# Side-chain substitutions in a minibinder against a polyketide cyclase family protein

The starting design is a 71-residue minibinder. Its target is a gammaproteobacterial protein of the polyketide cyclase / dehydrase and lipid transport family, or possibly one domain of it.

Target sequence: MEQPDVKVETDISAKPSKVWSIISNFSKWNVWHANSVRVVTSEGLPQKLYTQMAGVSVWFNLRKVKTIDEQYLEWTGSFPFTEVLLNGTRKFTLTEVSENSCKLTQEETFGGLLSFLFKSKLSTKYQIRYQLHNEKIKALAELKI

Starting design: SKEEAIREAVKRAAKRILDDNDVEAIAVVPYFDPDTGTVYLLILYKVDGEWYLALAVVDKDGKLKLINLED

Structure prediction before any mutation:
């Protein structure tokens, strides 16, 4: 039984629909995402993620995108030239706990022919980073106007 | 040319890594973007028995940025 390389979970005192509205608003991902990002969509589905790494603009192609409104977002991302060698399948799962509370789970599994060399270091890096994302999403979702 | 741009980018990026590390092994996967003339290099290198992953970006003017993907 295979476990994800990264898994972070956060309890949020807000409706699943409000948390989903934050996650699915791809034009505003830069608000909670650790790096400056710009998500490019086609027909409402994310296709590319542009980001800055050490002052250089790079991008990830996003494939196999799956969504279930208010519940689930998944994709497999990689640099355009390295998909077979190194990629990541990232998942956001919302689990309703009550009418006004939910649990946000982010997972990632690294794949590709070279992933075995870097899983441990990448897992450590993204565990920290995705926990920060969850905390920012929680803060946004729990805001009272 | 594409081949010449790749060769020069590999030389520059490898020199940067080799100058800073006692490298035991290195492998480079290049990609040339014809729209911008930029070369991207996925670099794997081994130091003290440990593999490291980096991305090098070399623009058409030869400016090099080296990014550690594990930090």
């Amino acid at each position: 039984m295979e476990q994800p390389d990264v898994k972070v979970e956060t309890d949020i005192s807000a409706k699943p629909s409000k948390v989903w509205s934050i996650i699915s608003n791809f034009s505003k991902w830069n608000v909670w995402h650790a790096n400056s990002v710009r998500v490019v969509t086609s027909e409402g589905l994310p296709q590319k993620l542009y980001t800055q790494m050490a002052g250089v603009s790079v991008w990830f192609n996003l494939r196999k995108v799956k969504t279930i409104d208010e519940q689930y977002l998944e994709w497999t991302g990689s640099f355009p030239f390295t998909e077979v060698l190194l990629n990541g399948t990232r998942k956001f799962t919302l689990t309703e706990v009550s009418e006004n509370s939910c649990k946000l789970t982010q997972e990632e599994t690294f794949g590709g022919l070279l992933s075995f060399l870097f899983k441990s270091k990448l897992s450590t890096k993204y565990q920290i980073r995705y926990q920060l994302h969850n905390e920012k999403i929680k803060a946004l979702a729990e805001l009272k106007i | 040319s594409k081949e010449e741009a790749i060769r020069e980018a590999v030389k520059r990026a490898a020199k940067r890594i080799l100058d800073d590390n006692d490298v035991e092994a290195i492998a480079v996967v290049p990609y040339f973007d014809p729209d911008t003339g930029t070369v991207y290099l996925l670099i794997l290198y081994k130091v003290d028995g440990e593999w490291y992953l980096a991305l090098a970006v070399v623009d058409k003017d030869g400016k090099l940025k080296l990014i550690n993907l594990e930090d």

The binder lays four strands and a terminal loop against a largely hydrophobic surface. Binder V29, Y31, Y40, L42 and L55 cover target W59 and the loop carrying F79, F81, T82 and L85. Binder L44, W51 and L53 gather around target F118, in a helix whose K121 forms salt bridges with binder E50 and E70. Binder I67 meets target M53 and V56, and L69 reaches target F79.

All structures and effects here are computed predictions of the interface, not measurements. Each mutant is built on and compared with the parent sequence, the best design up to that point.

## 1. Y31→F

Against the target, Y31→F makes for a better predicted binder. In strand 1, the tyrosine touches only target F81, whereas the phenylalanine nestles among W59, F79, P80 and F81. Removing the hydroxyl probably lets the ring settle into this nonpolar cluster. Binder Y40 also trades its contact with target F81 for a hydrogen bond to the S57 backbone, and binder V29 moves from target L85 to T82. F31 enters the parent sequence.

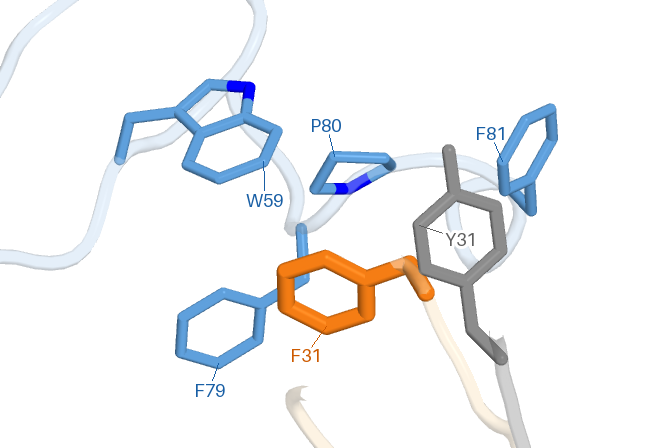
Y31→F beside target W59, F79, P80 and F81, with the old side chain gray, the new one orange and target residues blue. Only one of the repeated predictions is pictured each time, with dashes for its possible hydrogen bonds; the description keeps to bonds found in a majority of the models.

## 2. V29→R and L55→P

Applied to the parent sequence, V29→R with L55→P strongly disfavors binding in the model, and the mutant cannot be placed reliably on the target. In the parent, V29 rests against target T82, and L55, in strand 3, against V58 and F79. Arginine brings a long, charged side chain to a mostly nonpolar patch, while proline tends to disrupt a strand. Either could be responsible, and neither is kept.

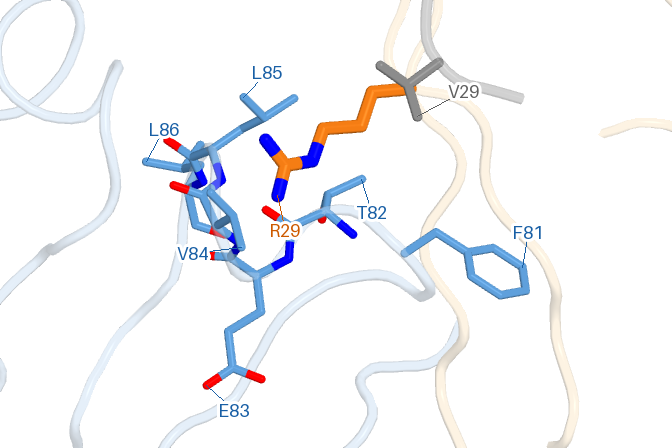
V29→R laid onto the parent's pose, near target F81, T82, L85 and L86.

## 3. L44→V and E70→L

Once L44→V and E70→L are adopted, the binder is expected to hold the target much more tightly. In the terminal loop, E70 touches only target K121, but leucine spreads across F118, K121 and L122. In strand 2, the shorter V44 keeps target F118 and loses L114. Better hydrophobic coverage of the helix is a plausible explanation, though the two effects cannot be separated. Both substitutions join the parent sequence.

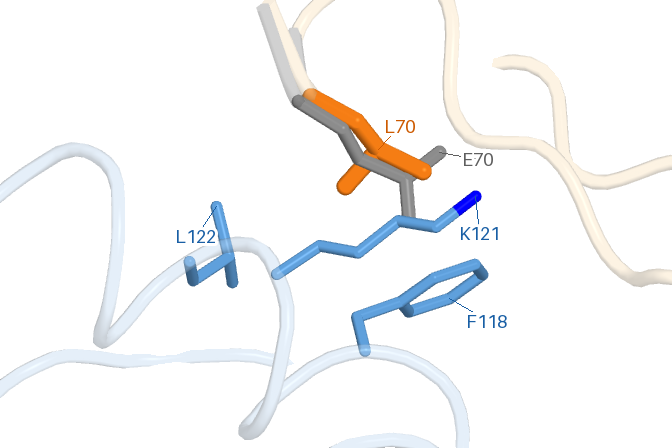
E70→L against target F118, K121 and L122.

## 4. Y52→L and L55→I

Together, Y52→L and L55→I make for a far worse predicted binder. Position 52, in strand 3, only grazes target F118 with either side chain. I55 keeps target F79 but loses V58, perhaps because isoleucine branches closer to the backbone than leucine does. Removing Y52 could also affect the binder's own fold. The parent stands.

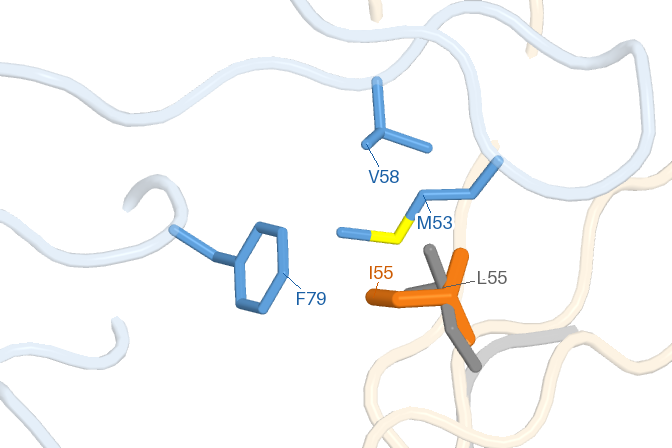
L55→I near target M53, V58 and F79.

## 5. Y40→E and L69→F

The pair Y40→E and L69→F is predicted to disfavor binding heavily. In strand 2, Y40 lies against target V58 and W59 and hydrogen-bonds to the S57 backbone, while glutamate only brushes these residues. F69 retains leucine's contacts with target M53 and F79 and its backbone hydrogen bond to K125, and adds F60 and L122. However, binder F31 loses target F79, and binder K65 and D71 lose hydrogen bonds. The larger ring may displace its neighbors, or the loss of Y40 may dominate. Both are dropped.

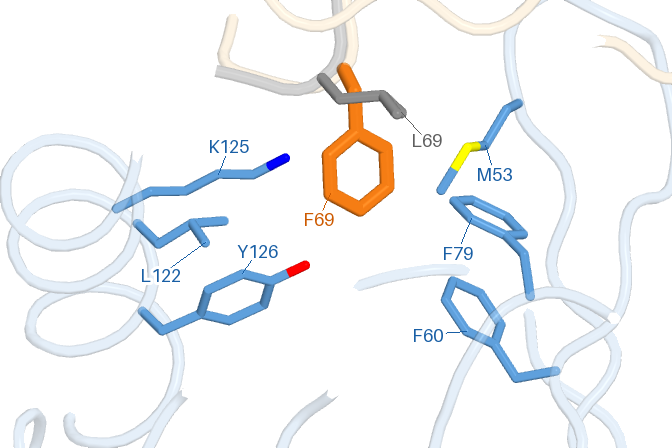
L69→F among target M53, F60, F79, L122, K125 and Y126.

## 6. L70→F

With L70→F, the binder is modelled as binding much more loosely. Phenylalanine meets the same target residues as leucine: F118, K121 and L122. Elsewhere, binder W51 gains a backbone hydrogen bond to target K121, but binder L53 loses target L86, L55 loses F79, and D71 loses its backbone hydrogen bond to K125. The ring seems too bulky to fit without disturbing the surrounding interface. L70 stays.

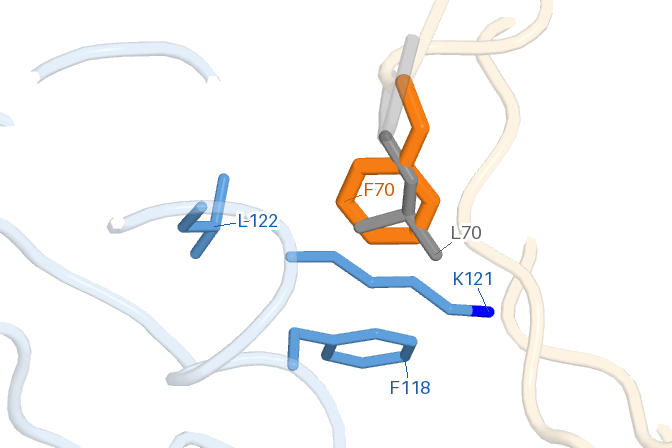
L70→F against target F118, K121 and L122.

## 7. L42→F and N68→D

Against the target, L42→F with N68→D gives a better binder in the prediction. F42, in strand 2, preserves leucine's contacts with target F79 and T82 and extends to L86. Binder V29 also gains target F81, and V44 reaches L114. Position 68, in strand 4, makes no lasting contact as either residue. The ring probably fills spare hydrophobic space, although D68 may contribute indirectly. Both are carried forward.

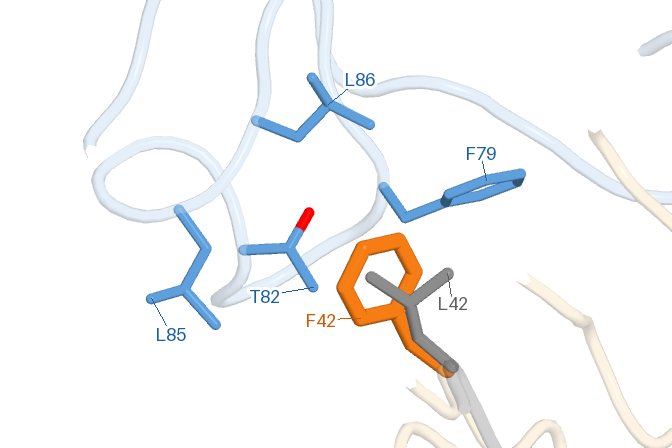
L42→F beside target F79, T82, L85 and L86.

## 8. F32→Y

Applied to the parent sequence, F32→Y is roughly binding-neutral in the model. Either ring at this strand 1 position only skims target W59, so the added hydroxyl presumably has little to help or hinder. The parent keeps F32.

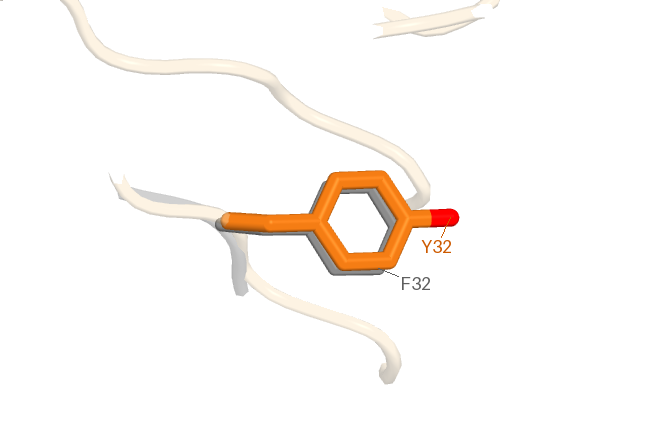
F32→Y, with no target residue close enough to be drawn.

## 9. V29→T and Y52→Q

Carrying V29→T and Y52→Q, the binder is expected to bind more loosely. Threonine stays against target T82 but loses F81. It resembles valine in shape, with a hydroxyl replacing one methyl, which may suit an aromatic neighbor less well. Q52 remains as marginal to target F118 as the tyrosine, though an effect on the fold is possible. Neither is retained.

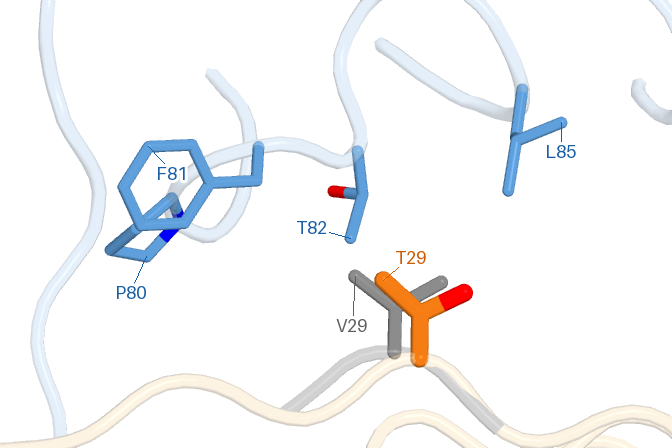
V29→T near target P80, F81, T82 and L85.

## 10. V29→T and F42→L

Combining V29→T with F42→L yields a worse predicted binder. T29 again loses target F81, L42 falls short of L86, and binder V44 slips off target L114. The contacts gained in mutant 7 thus disappear with D68 still present, which is consistent with F42 supplying them. The accompanying T29 prevents a clean test. The parent is unchanged.

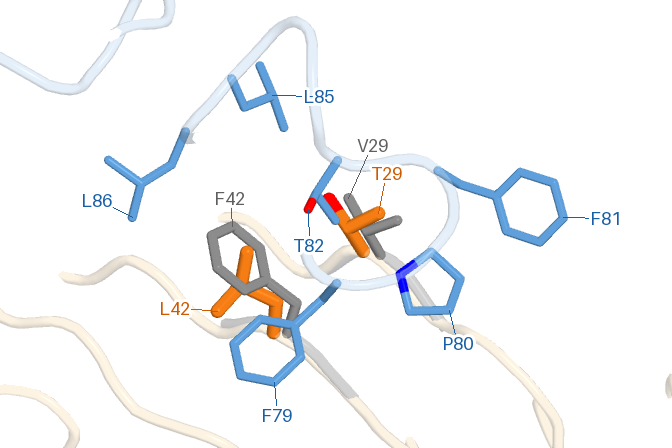
F42→L and V29→T beside target F79, P80, F81, T82, L85 and L86.

## 11. K46→L

In the prediction, K46→L is about neutral for binding. Neither side chain at this strand 2 position engages the target consistently, so the added hydrophobic surface apparently finds no partner. K46 stays.

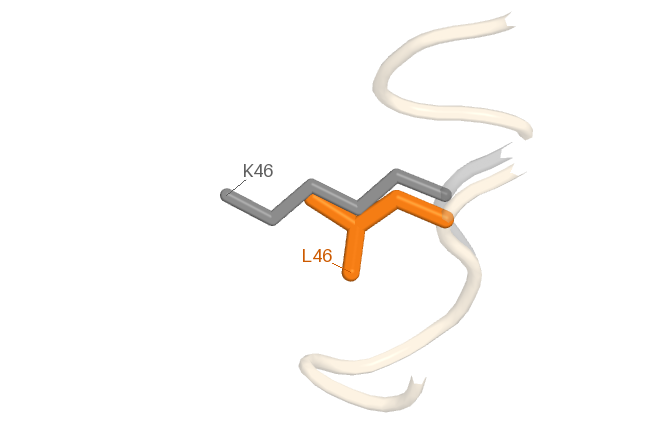
K46→L, with no target residue within drawing range.

## 12. F32→N and F42→Y

With F32→N and F42→Y in place, the binder is predicted to bind far more loosely. N32 gives up a faint contact with target W59. Y42 keeps target F79 and T82 and hydrogen-bonds to the P80 backbone, but loses L86. Binder V29 also leaves target F81 and T82, and F31 leaves W59. Satisfying the hydroxyl may cost the surrounding packing, or N32 may unsettle strand 1. Both are discarded.

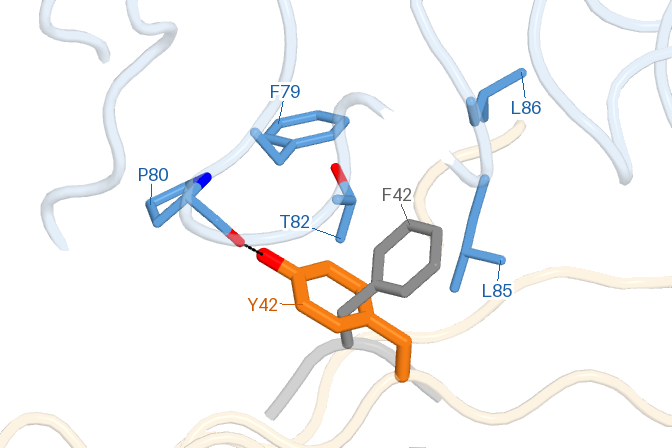
F42→Y near target F79, P80, T82, L85 and L86.

## 13. Y40→F and L69→N

Y40→F with L69→N makes for a much worse computed binder, and the pose shifts. Lacking the hydroxyl, F40 loses the hydrogen bond to target S57 and lies among W59, F79, P80 and F81, the cluster that binder F31 occupies in the parent. N69 abandons target M53 and F79 and scarcely reaches K125. Two anchors appear to be lost at once, and new contacts around the target's F81 loop do not compensate. The parent stands.

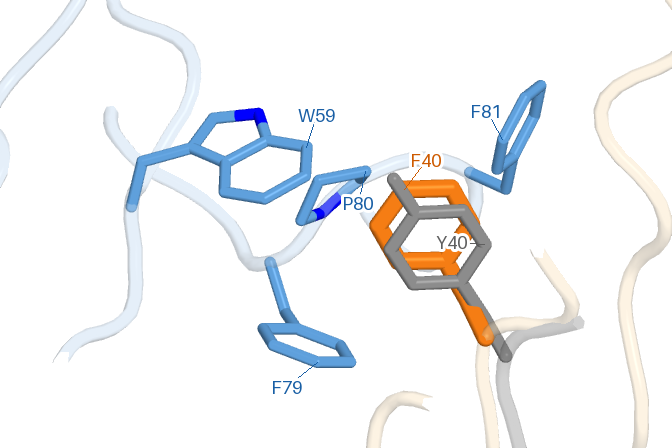
Y40→F beside target W59, F79, P80 and F81, with the old binder laid onto the new pose.

## 14. F31→Y and L69→V

Applied together, F31→Y and L69→V sharply disfavor predicted binding. Y31 keeps target W59, P80 and F81 but loses F79, in line with the preference seen in mutant 1. V69 holds target F79 and the backbone hydrogen bond to K125, yet seems too short for M53. Binder V29 also loses target F81, and binder L53 loses L86. Neither substitution is kept.

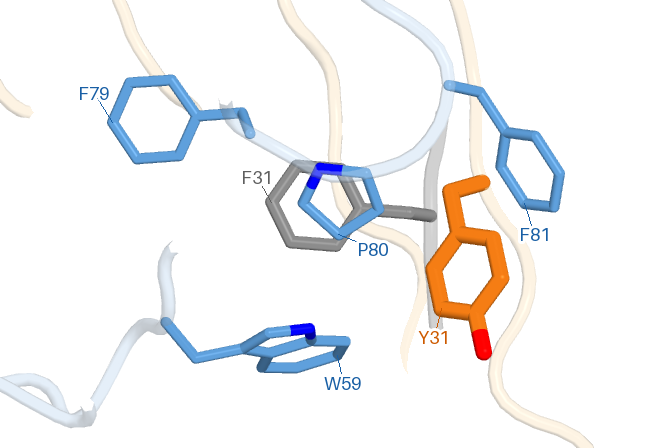
F31→Y among target W59, F79, P80 and F81.

## 15. Y40→R and L69→H

Once Y40→R and L69→H are introduced, the binder is expected to bind much more weakly. Arginine preserves the hydrogen bond to the target S57 backbone but loses the packing against V58 and W59. H69 makes no persistent contact where leucine meets target M53, F79 and K125, and binder I67 loses target A54. Both replacements are probably too polar for these surfaces, and the parent keeps Y40 and L69.

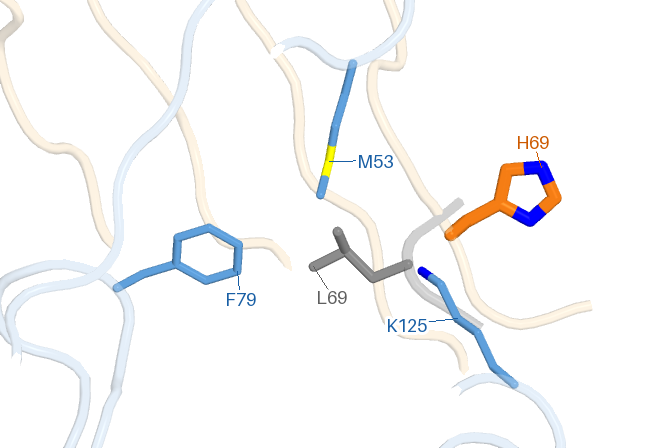
L69→H near target M53, F79 and K125.

## 16. L69→F and L70→I

Against the target, L69→F with L70→I makes for a far worse modelled binder. F69 keeps leucine's partners and adds target F60, while I70 still meets F118, K121 and L122. Binder K65 gains packing against target A54, and binder L53 loses L86. These modest changes do not explain so large a drop, though the loop may be sensitive to side-chain shape. Both leucines stay.

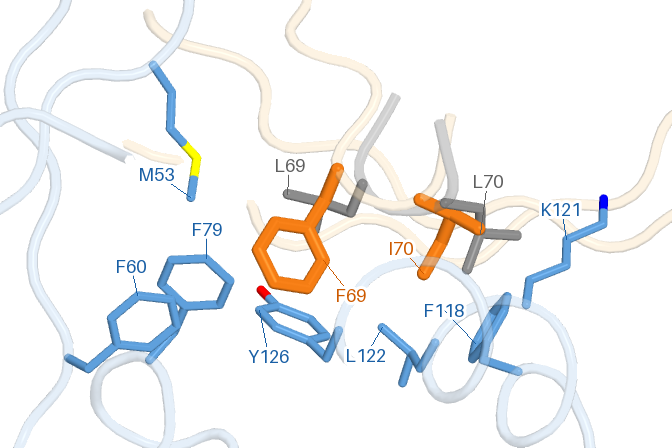
L69→F and L70→I among target M53, F60, F79, F118, K121, L122 and Y126.

## 17. L66→I

L66→I leaves predicted binding about the same. Neither residue at this strand 4 position settles against the target, which probably explains the tolerance. The parent keeps L66.

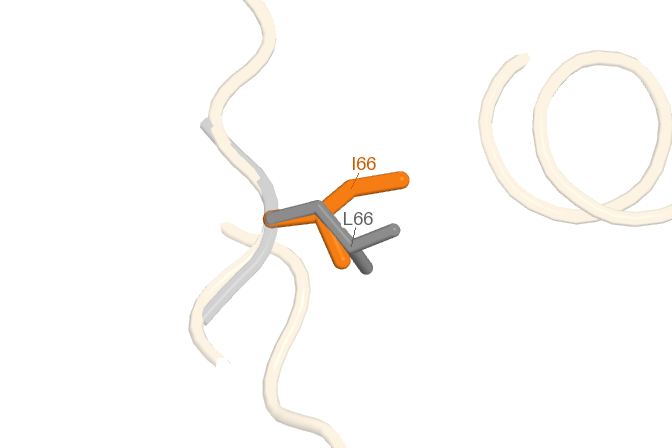
L66→I, with no target residue near enough to appear.

## What the target wants from a binder

The best design is mutant 7, which carries Y31→F, L42→F, L44→V, N68→D and E70→L. Its interface is confidently modelled, and it is predicted to bind far better than the starting design.

Final design: SKEEAIREAVKRAAKRILDDNDVEAIAVVPFFDPDTGTVYLFIVYKVDGEWYLALAVVDKDGKLKLIDLLD

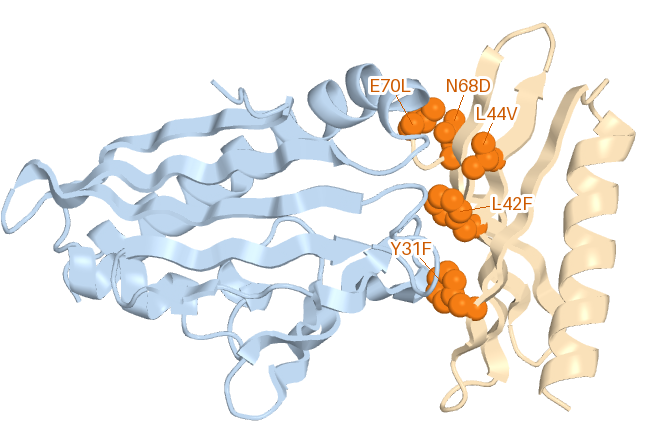
The final complex, with the target pale blue, the binder pale orange and side chains that differ from the start shown as orange spheres.

The predictions favor closely fitted hydrophobic side chains. Around target W59 and the loop from F79 to L86, they favor phenylalanine at binder positions 31 and 42, valine at 29 and leucine at 55. Along the target helix, they favor leucine at 70, with V44, W51 and L53 also covering F118. Binder L69 spans target M53 and F79 and makes a backbone hydrogen bond to K125, while Y40 combines ring packing against V58 and W59 with a hydrogen bond to the S57 backbone.

The firmest preferences, from single substitutions, are phenylalanine over tyrosine at 31 and leucine over phenylalanine at 70. The others rest on paired changes or contacts alone. Those pairs argue against polar groups at 29 and 42, proline or isoleucine at 55, and replacing Y40 or L69. An extra contact or hydrogen bond is a poor guide when neighboring packing is lost, and the single changes at peripheral positions 32, 46 and 66 offer no clear predicted gain.